An arginine on one of the target's helices stood out at this site, with side chains from two binder helices gathered around it. The target was a pyridoxamine 5'-phosphate oxidase N-terminal domain-containing protein from Bacteroidales, and its partner was an 85-residue minibinder. Nothing was measured in a lab: both the structures and the effect of each swap were computed.

Target sequence: MQIALHFLSLHKEVALATSEGNLPKIRIFQIMRQETTTLYFATSSQKAVYQQLKQNPHIEILAMHGQVSVRCAGKANFNVDDECKRWIYEHNPVLQRLYSGYDKLAYFSFNIEEMDYYDLRPTPPVFRHFNLLEGTEGAGFVGERFTKK

Starting binder: MSFDENDTPEERRRKARVLAWAREALEEAERDGSPEMQKVAAELRSLFIMAGESNIHRALAQILLEALAPRYSEPQLEEIRALLR

This is the structural model for those sequences.
Amino acid sequence: MQIALHFLSLHKEVALATSEGNLPKIRIFQIMRQETTTLYFATSSQKAVYQQLKQNPHIEILAMHGQVSVRCAGKANFNVDDECKRWIYEHNPVLQRLYSGYDKLAYFSFNIEEMDYYDLRPTPPVFRHFNLLEGTEGAGFVGERFTKK
Amino acid sequence: MSFDENDTPEERRRKARVLAWAREALEEAERDGSPEMQKVAAELRSLFIMAGESNIHRALAQILLEALAPRYSEPQLEEIRALLR
Repeated sequence: MQIALHFLSLHKEVALATSEGNLPKIRIFQIMRQETTTLYFATSSQKAVYQQLKQNPHIEILAMHGQVSVRCAGKANFNVDDECKRWIYEHNPVLQRLYSGYDKLAYFSFNIEEMDYYDLRPTPPVFRHFNLLEGTEGAGFVGERFTKK
Repeated sequence: MSFDENDTPEERRRKARVLAWAREALEEAERDGSPEMQKVAAELRSLFIMAGESNIHRALAQILLEALAPRYSEPQLEEIRALLR
């Protein structure tokens, strides 16, 4: 699990998936703060993603670099404390360029509930699945050639 | 990327040119090993991530003028400055 969390600290640009009814929606977000298994993002109440998350807080994110990827599933929470909002605004210059104050943004946390770690470099490839709600870990399917009989 | 609904066709073309120059600058900054250019690349990447959710043309112009002005000719600088008005 630490390998996957470290990967996210290095590759902060993620595809972030939301739902609009039964329709999948996706765009790129930047991780603005990381506290172990809690990630933080900033958006605006005027954007479609905000409404989508208000209606359905379930998120999946994907980070990829080279032959390694990390996928996380969990929920958004818009109750972010004031210190954290100020920190995010102060430490991410893009927000300062686009918004006149820290209070002009909608911040949300993403609490990771499940993680997948993929590494295609070794033989066999690595696939690890982590269930953070249950505290369990397991290997995943990496291909028919590597399946034990 | 969104356009302002009041933009003239010429204003839209200027925004498209400056956006194209900024994308080229990002690629060059990413290849540069210097800490200064890595910081510029990080700022440009962050703006492009926000592009589908924000109008970023003013912020792009600010970064290009603050950090990358020597890269551009005087006619290009005038086009970039026009986005700040």

That arginine, target R97, formed salt bridges with binder E43 and E66, hydrogen-bonded to Q62, and lay against A59 and I63. Binder helix 2 also covered a greasy patch at target V94 and L98 and reached the strands carrying target E13, I28, F29 and Q30. Every swap below was made in the binder, on the best design so far.

## Design 1: R45K and I49R

With R45K and I49R, predicted binding dropped sharply. Binder R45 had formed a salt bridge with target E13, and I49 had rested against target E13, I28 and F29. The variant could not be placed reliably. Putting a charge on that partly hydrophobic surface was a plausible cause, but the two swaps were not separated.

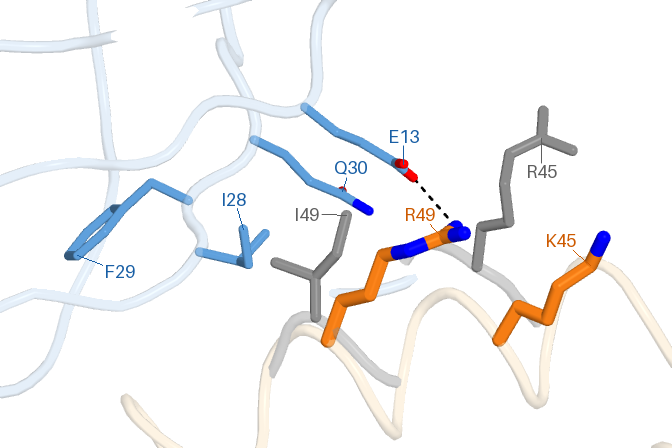
I49R and R45K near target E13, I28, F29 and Q30, with old side chains gray, new ones orange and target residues blue. These views use one predicted model apiece and draw its polar contacts as dashes; the text follows the consensus of the predictions, so the two can differ.

## Design 2: E43M

The E43M variant was predicted to bind much worse. Methionine could not replace glutamate's salt bridge to target R97, which may explain why no convincing complex emerged.

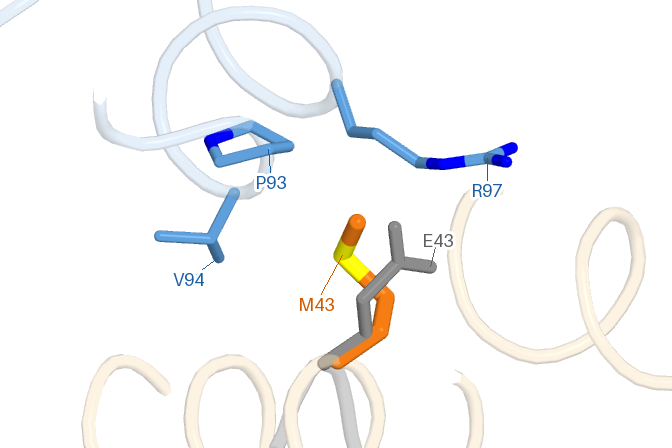
E43M near target P93, V94 and R97.

## Design 3: L47Y

The binder bearing L47Y fell far short of the starting design in the prediction. Leucine had nestled against target V94 and L98, whereas tyrosine left the binding mode uncertain. Its larger ring and polar hydroxyl probably fitted that hydrophobic spot poorly.

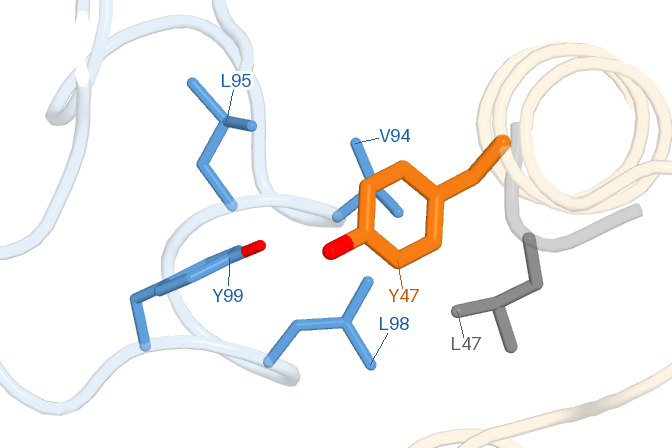
L47Y, laid onto the earlier design's pose, with target V94, L95, L98 and Y99.

## Design 4: E43R

Modelling E43R suggested far poorer binding. The swap put a positive charge where glutamate had paired with target R97, and no dependable arrangement was found. Repulsion may have contributed, but since neutral methionine also fared badly, losing the acid was the simpler explanation.

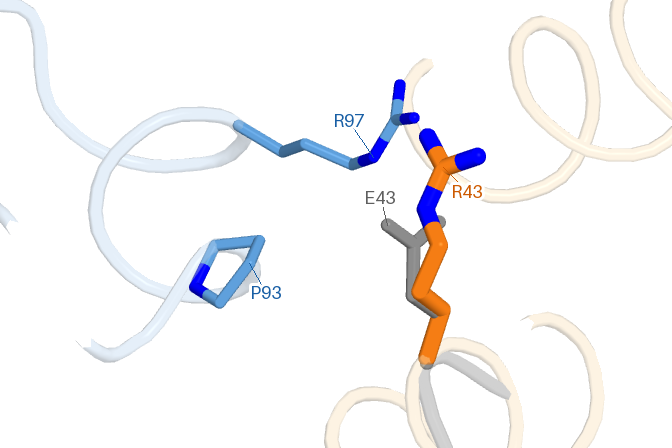
E43R, laid onto the earlier design's pose, with target P93 and R97.

## Design 5: G52D

Predicted binding with G52D improved, and the swap was carried forward. This loop glycine had made no lasting target contact, and aspartate only grazed target K47. Its neighbours changed more: binder M50 traded target L98 for M32, binder A51 and N55 settled against L98, and binder E53 left target K47.

Replacing a flexible glycine may have favored a loop shape that covered the hydrophobic patch better. Attraction to the lysine could also have helped, though the aspartate formed no salt bridge.

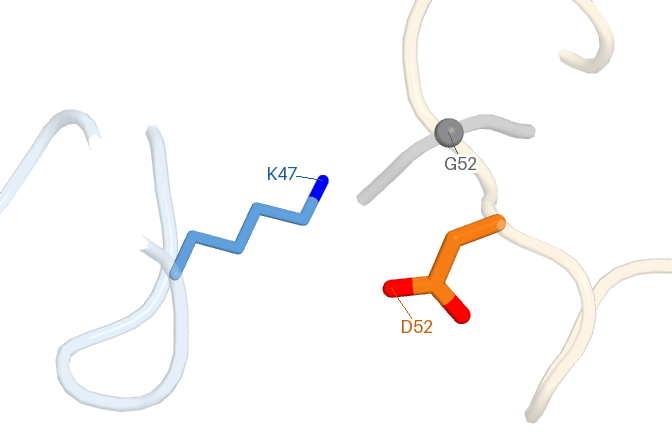
G52D near target K47, with the old binder laid onto the new pose.

## Design 6: E43Y and I63T

Set against the new best design, the E43Y and I63T variant was a much weaker binder in the model. Both original residues had engaged target R97, and the variant had no trustworthy placement. Tyrosine removed the charge pairing, while threonine offered less hydrocarbon to support the arginine. The result fitted the earlier losses at binder position 43, leaving the share of I63T unknown.

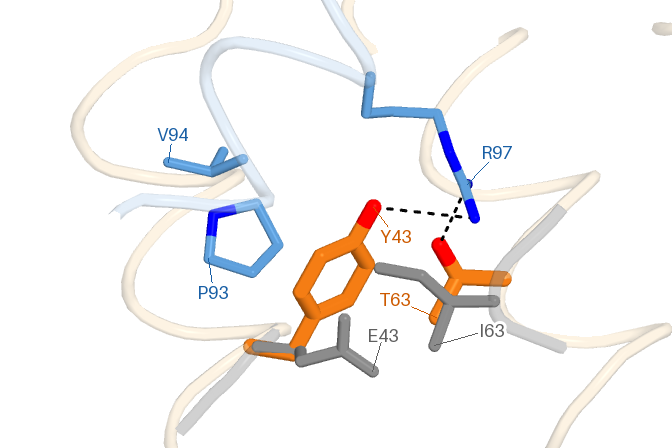
E43Y and I63T near target P93, V94 and R97.

## Design 7: I49M

I49M was tried, and binding dropped steeply, per the model. Methionine kept isoleucine's contacts with target E13 and I28 but lost F29. Binder M50 shifted from target M32 back to L98, binder A51 left L98, and binder Q62 lost its hydrogen bond to target R97.

New salt bridges from binder D52 and E53 to target K47 did not compensate. Isoleucine's branched shape apparently mattered beyond its hydrophobicity.

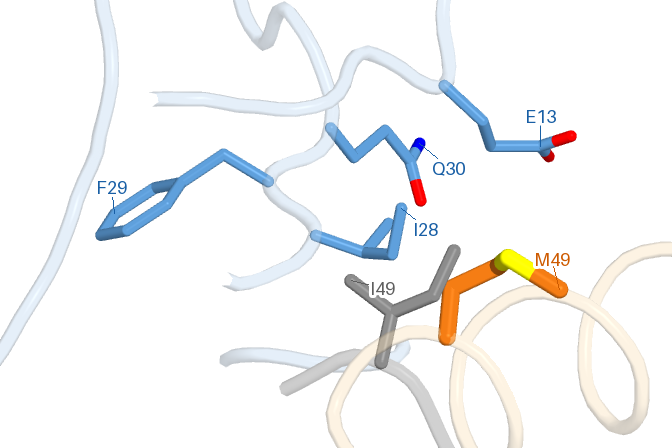
I49M near target E13, I28, F29 and Q30.

## Design 8: M50F and Q62D

The M50F and Q62D variant was expected to bind worse. Phenylalanine retained methionine's contacts with target M32 and V94 and its backbone hydrogen bond to target K47, while adding target L95 and L98. However, the shorter aspartate only brushed target R97, where glutamine had hydrogen-bonded, and binder N55 lost target L98. Either swap could have been responsible, but more hydrophobic contact and another acid near the arginine did not add up to a gain.

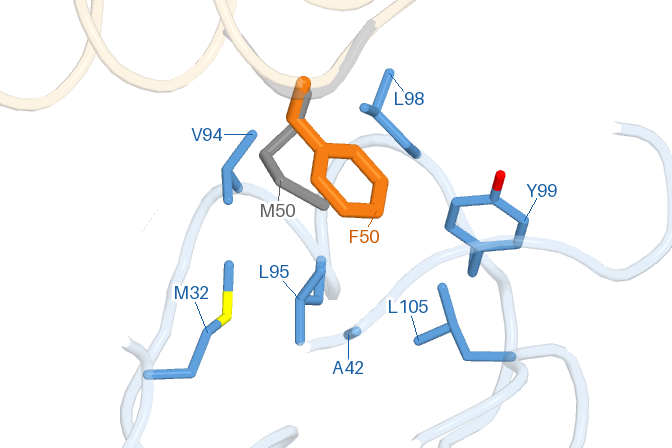
M50F among target M32, V94, L95, L98 and their neighbours.

## Design 9: D4P and S46L

The binder bearing D4P and S46L outperformed the best design so far in the prediction, so both swaps joined G52D. Serine had hydrogen-bonded to target Q30, whereas leucine lay across target Q30, M32, N92 and V94. Binder E43 also gained contact with target V94, while binder M50 gave up M32 and V94.

Burying more nonpolar surface plausibly outweighed the lost hydrogen bond. Binder position 4 had no steady target contact before or after, making S46L the likelier contributor, though neither was tested alone.

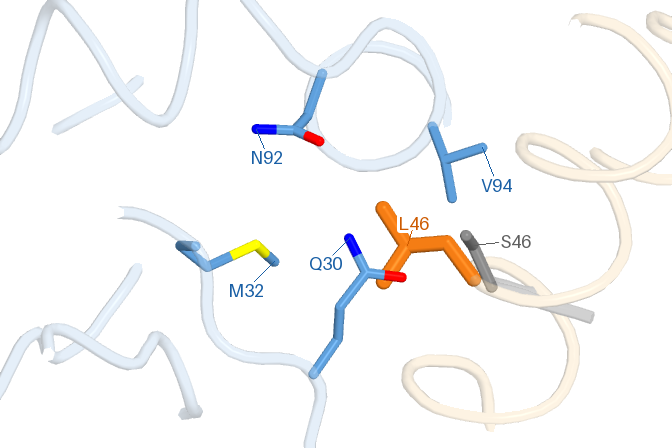
S46L near target Q30, M32, N92 and V94.

## Design 10: I49K and I63V

Modelling I49K with I63V pointed to far poorer binding. The isoleucines had met target E13, I28 and F29 from position 49 and target R97 from position 63, but the variant found no clear seat. Lysine, like arginine earlier, may have suited the strand surface poorly despite the nearby acid, although I63V could also have contributed.

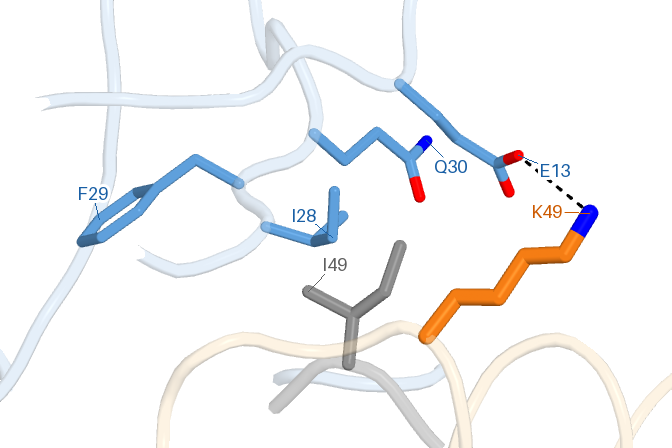
I49K near target E13, I28, F29 and Q30.

## Design 11: I56V and I63V

Computed binding with I56V and I63V worsened greatly. Binder position 63 still touched target R97, and position 56 went from no steady contact to skimming target L98. Elsewhere, binder L46 lost target N92 and binder A51 lost target L98. These modest changes did not readily explain so large a drop. Trimming two helix 3 side chains may have loosened the binder's own packing.

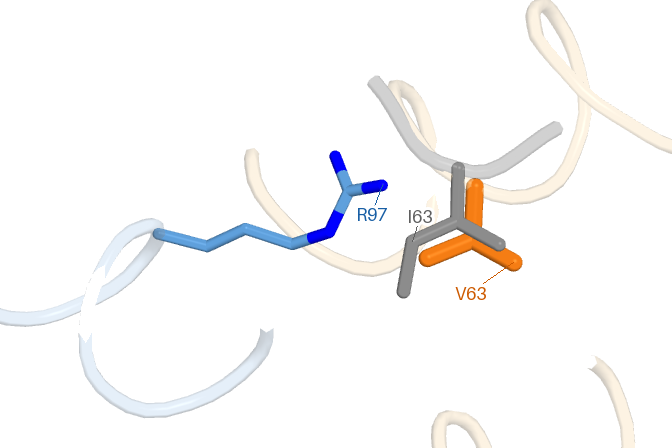
I63V beside target R97.

## Design 12: R45I and L46F

Against the best design so far, the R45I and L46F variant was predicted to be a far weaker binder. No reliable complex was obtained. Isoleucine could not preserve the salt bridge to target E13, and a rigid ring may have crowded leucine's place among target Q30, M32, N92 and V94. Either change might have sufficed.

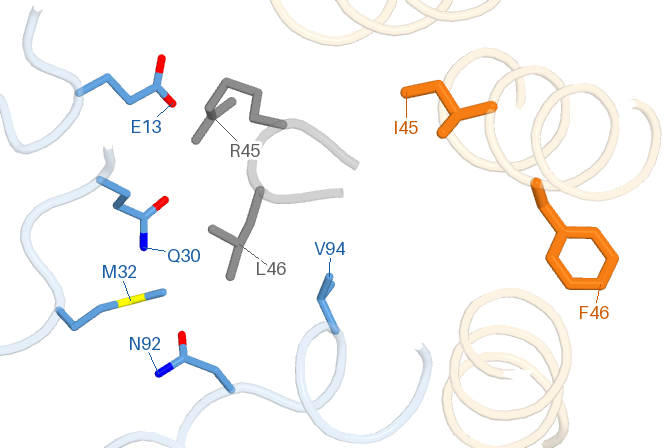
L46F and R45I, laid onto the earlier design's pose, with target E13, Q30, M32, N92 and V94.

## Design 13: A16R and L19V

With A16R and L19V, binding held about steady, per the model. Neither helix 1 position engaged the target before or after, which probably explained the tolerance. The swaps were not kept.

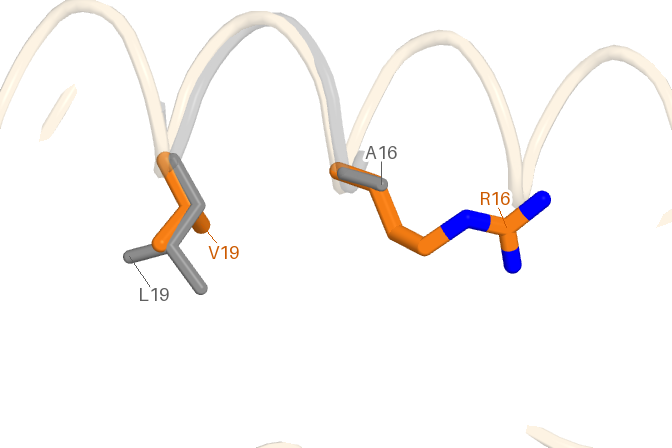
A16R and L19V, with no target residue close enough to draw.

## Design 14: E28A

The E28A variant was predicted to bind about equally well and was set aside. Neither glutamate nor alanine at this helix 1 position made lasting target contact, so the charge seemed dispensable.

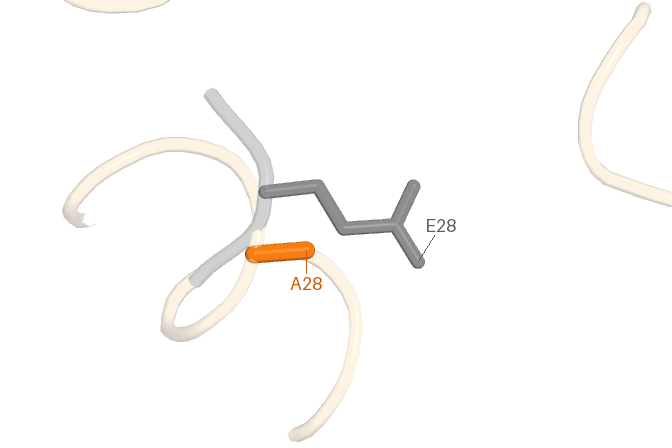
E28A, with no target residue within drawing range.

## Design 15: R14L

The binder bearing R14L underperformed the best design so far in the model. Neither side chain had steady contact with the target, yet binder I49 lost target F29. An indirect effect on how the binder's helices sat was possible, but the contacts did not establish one.

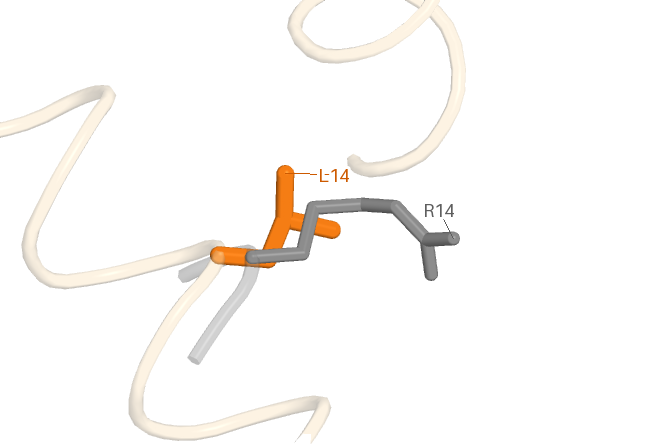
R14L, with no target residue near enough to show.

## Design 16: L47P and Q62F

Modelling L47P with Q62F suggested much poorer binding. Leucine had covered target V94 and L98, and glutamine had hydrogen-bonded to target R97. The variant's position on the target was unresolved. Proline tends to break helices and phenylalanine cannot supply that hydrogen bond, so both were suspects.

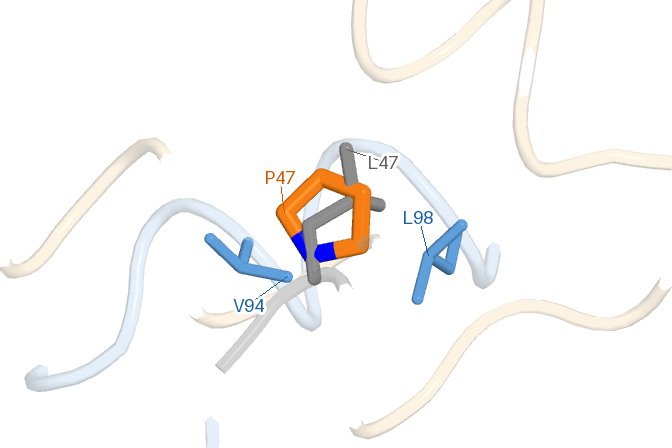
L47P, laid onto the earlier design's pose, with target V94 and L98.

## Design 17: N6D

Predicted binding with N6D roughly held, and the swap was not retained. This loop position had no steady target contact in either form. Binder A59 lost its contact with target R97 at little apparent cost.

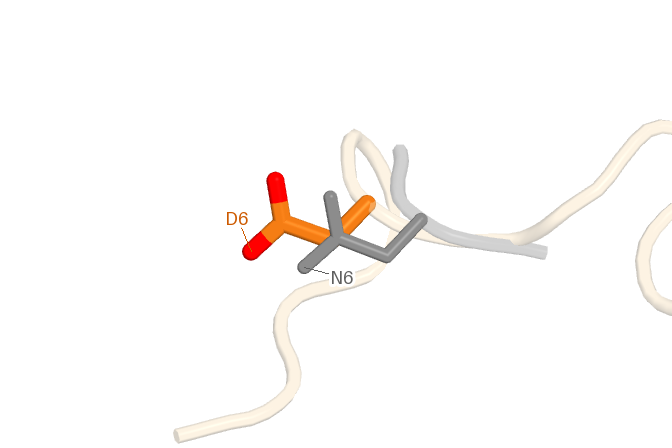
N6D, with no target residue close enough to appear.

## What the target wants

The overall best was design 9, carrying D4P, S46L and G52D. It was predicted to bind far better than the start, with a confidently modelled interface.

Final binder: MSFPENDTPEERRRKARVLAWAREALEEAERDGSPEMQKVAAELRLLFIMADESNIHRALAQILLEALAPRYSEPQLEEIRALLR

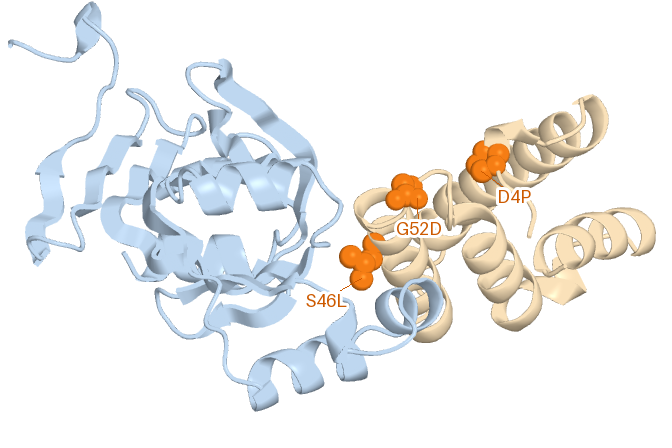
The final complex, with the target pale blue, the binder pale orange and the side chains changed by D4P, S46L and G52D as orange spheres.

The predictions favored aliphatic side chains along binder helix 2: L46 against target Q30, M32, N92 and V94, L47 against target V94 and L98, and branched I49 against target E13, I28 and F29. They also favored aspartate over glycine at binder position 52, with neighbouring A51 and N55 covering target L98 and binder M50 meeting target L95 and K47.

Around that core, the favored design matched the target's charges. Target R97 had acids at binder positions 43 and 66, a hydrogen bond from Q62 and nonpolar support from I63, while target E13 paired with binder R45. Among these, the evidence was firmest for E43, since R45, Q62 and I63 were changed only alongside other swaps and E66 was never varied.

The predictions argued against removing the acid at binder position 43, putting tyrosine or proline at 47, or using long, flexible side chains at 49. Shortening I56 and I63 together was also costly, and R14L showed that a swap away from the interface could still lower predicted binding.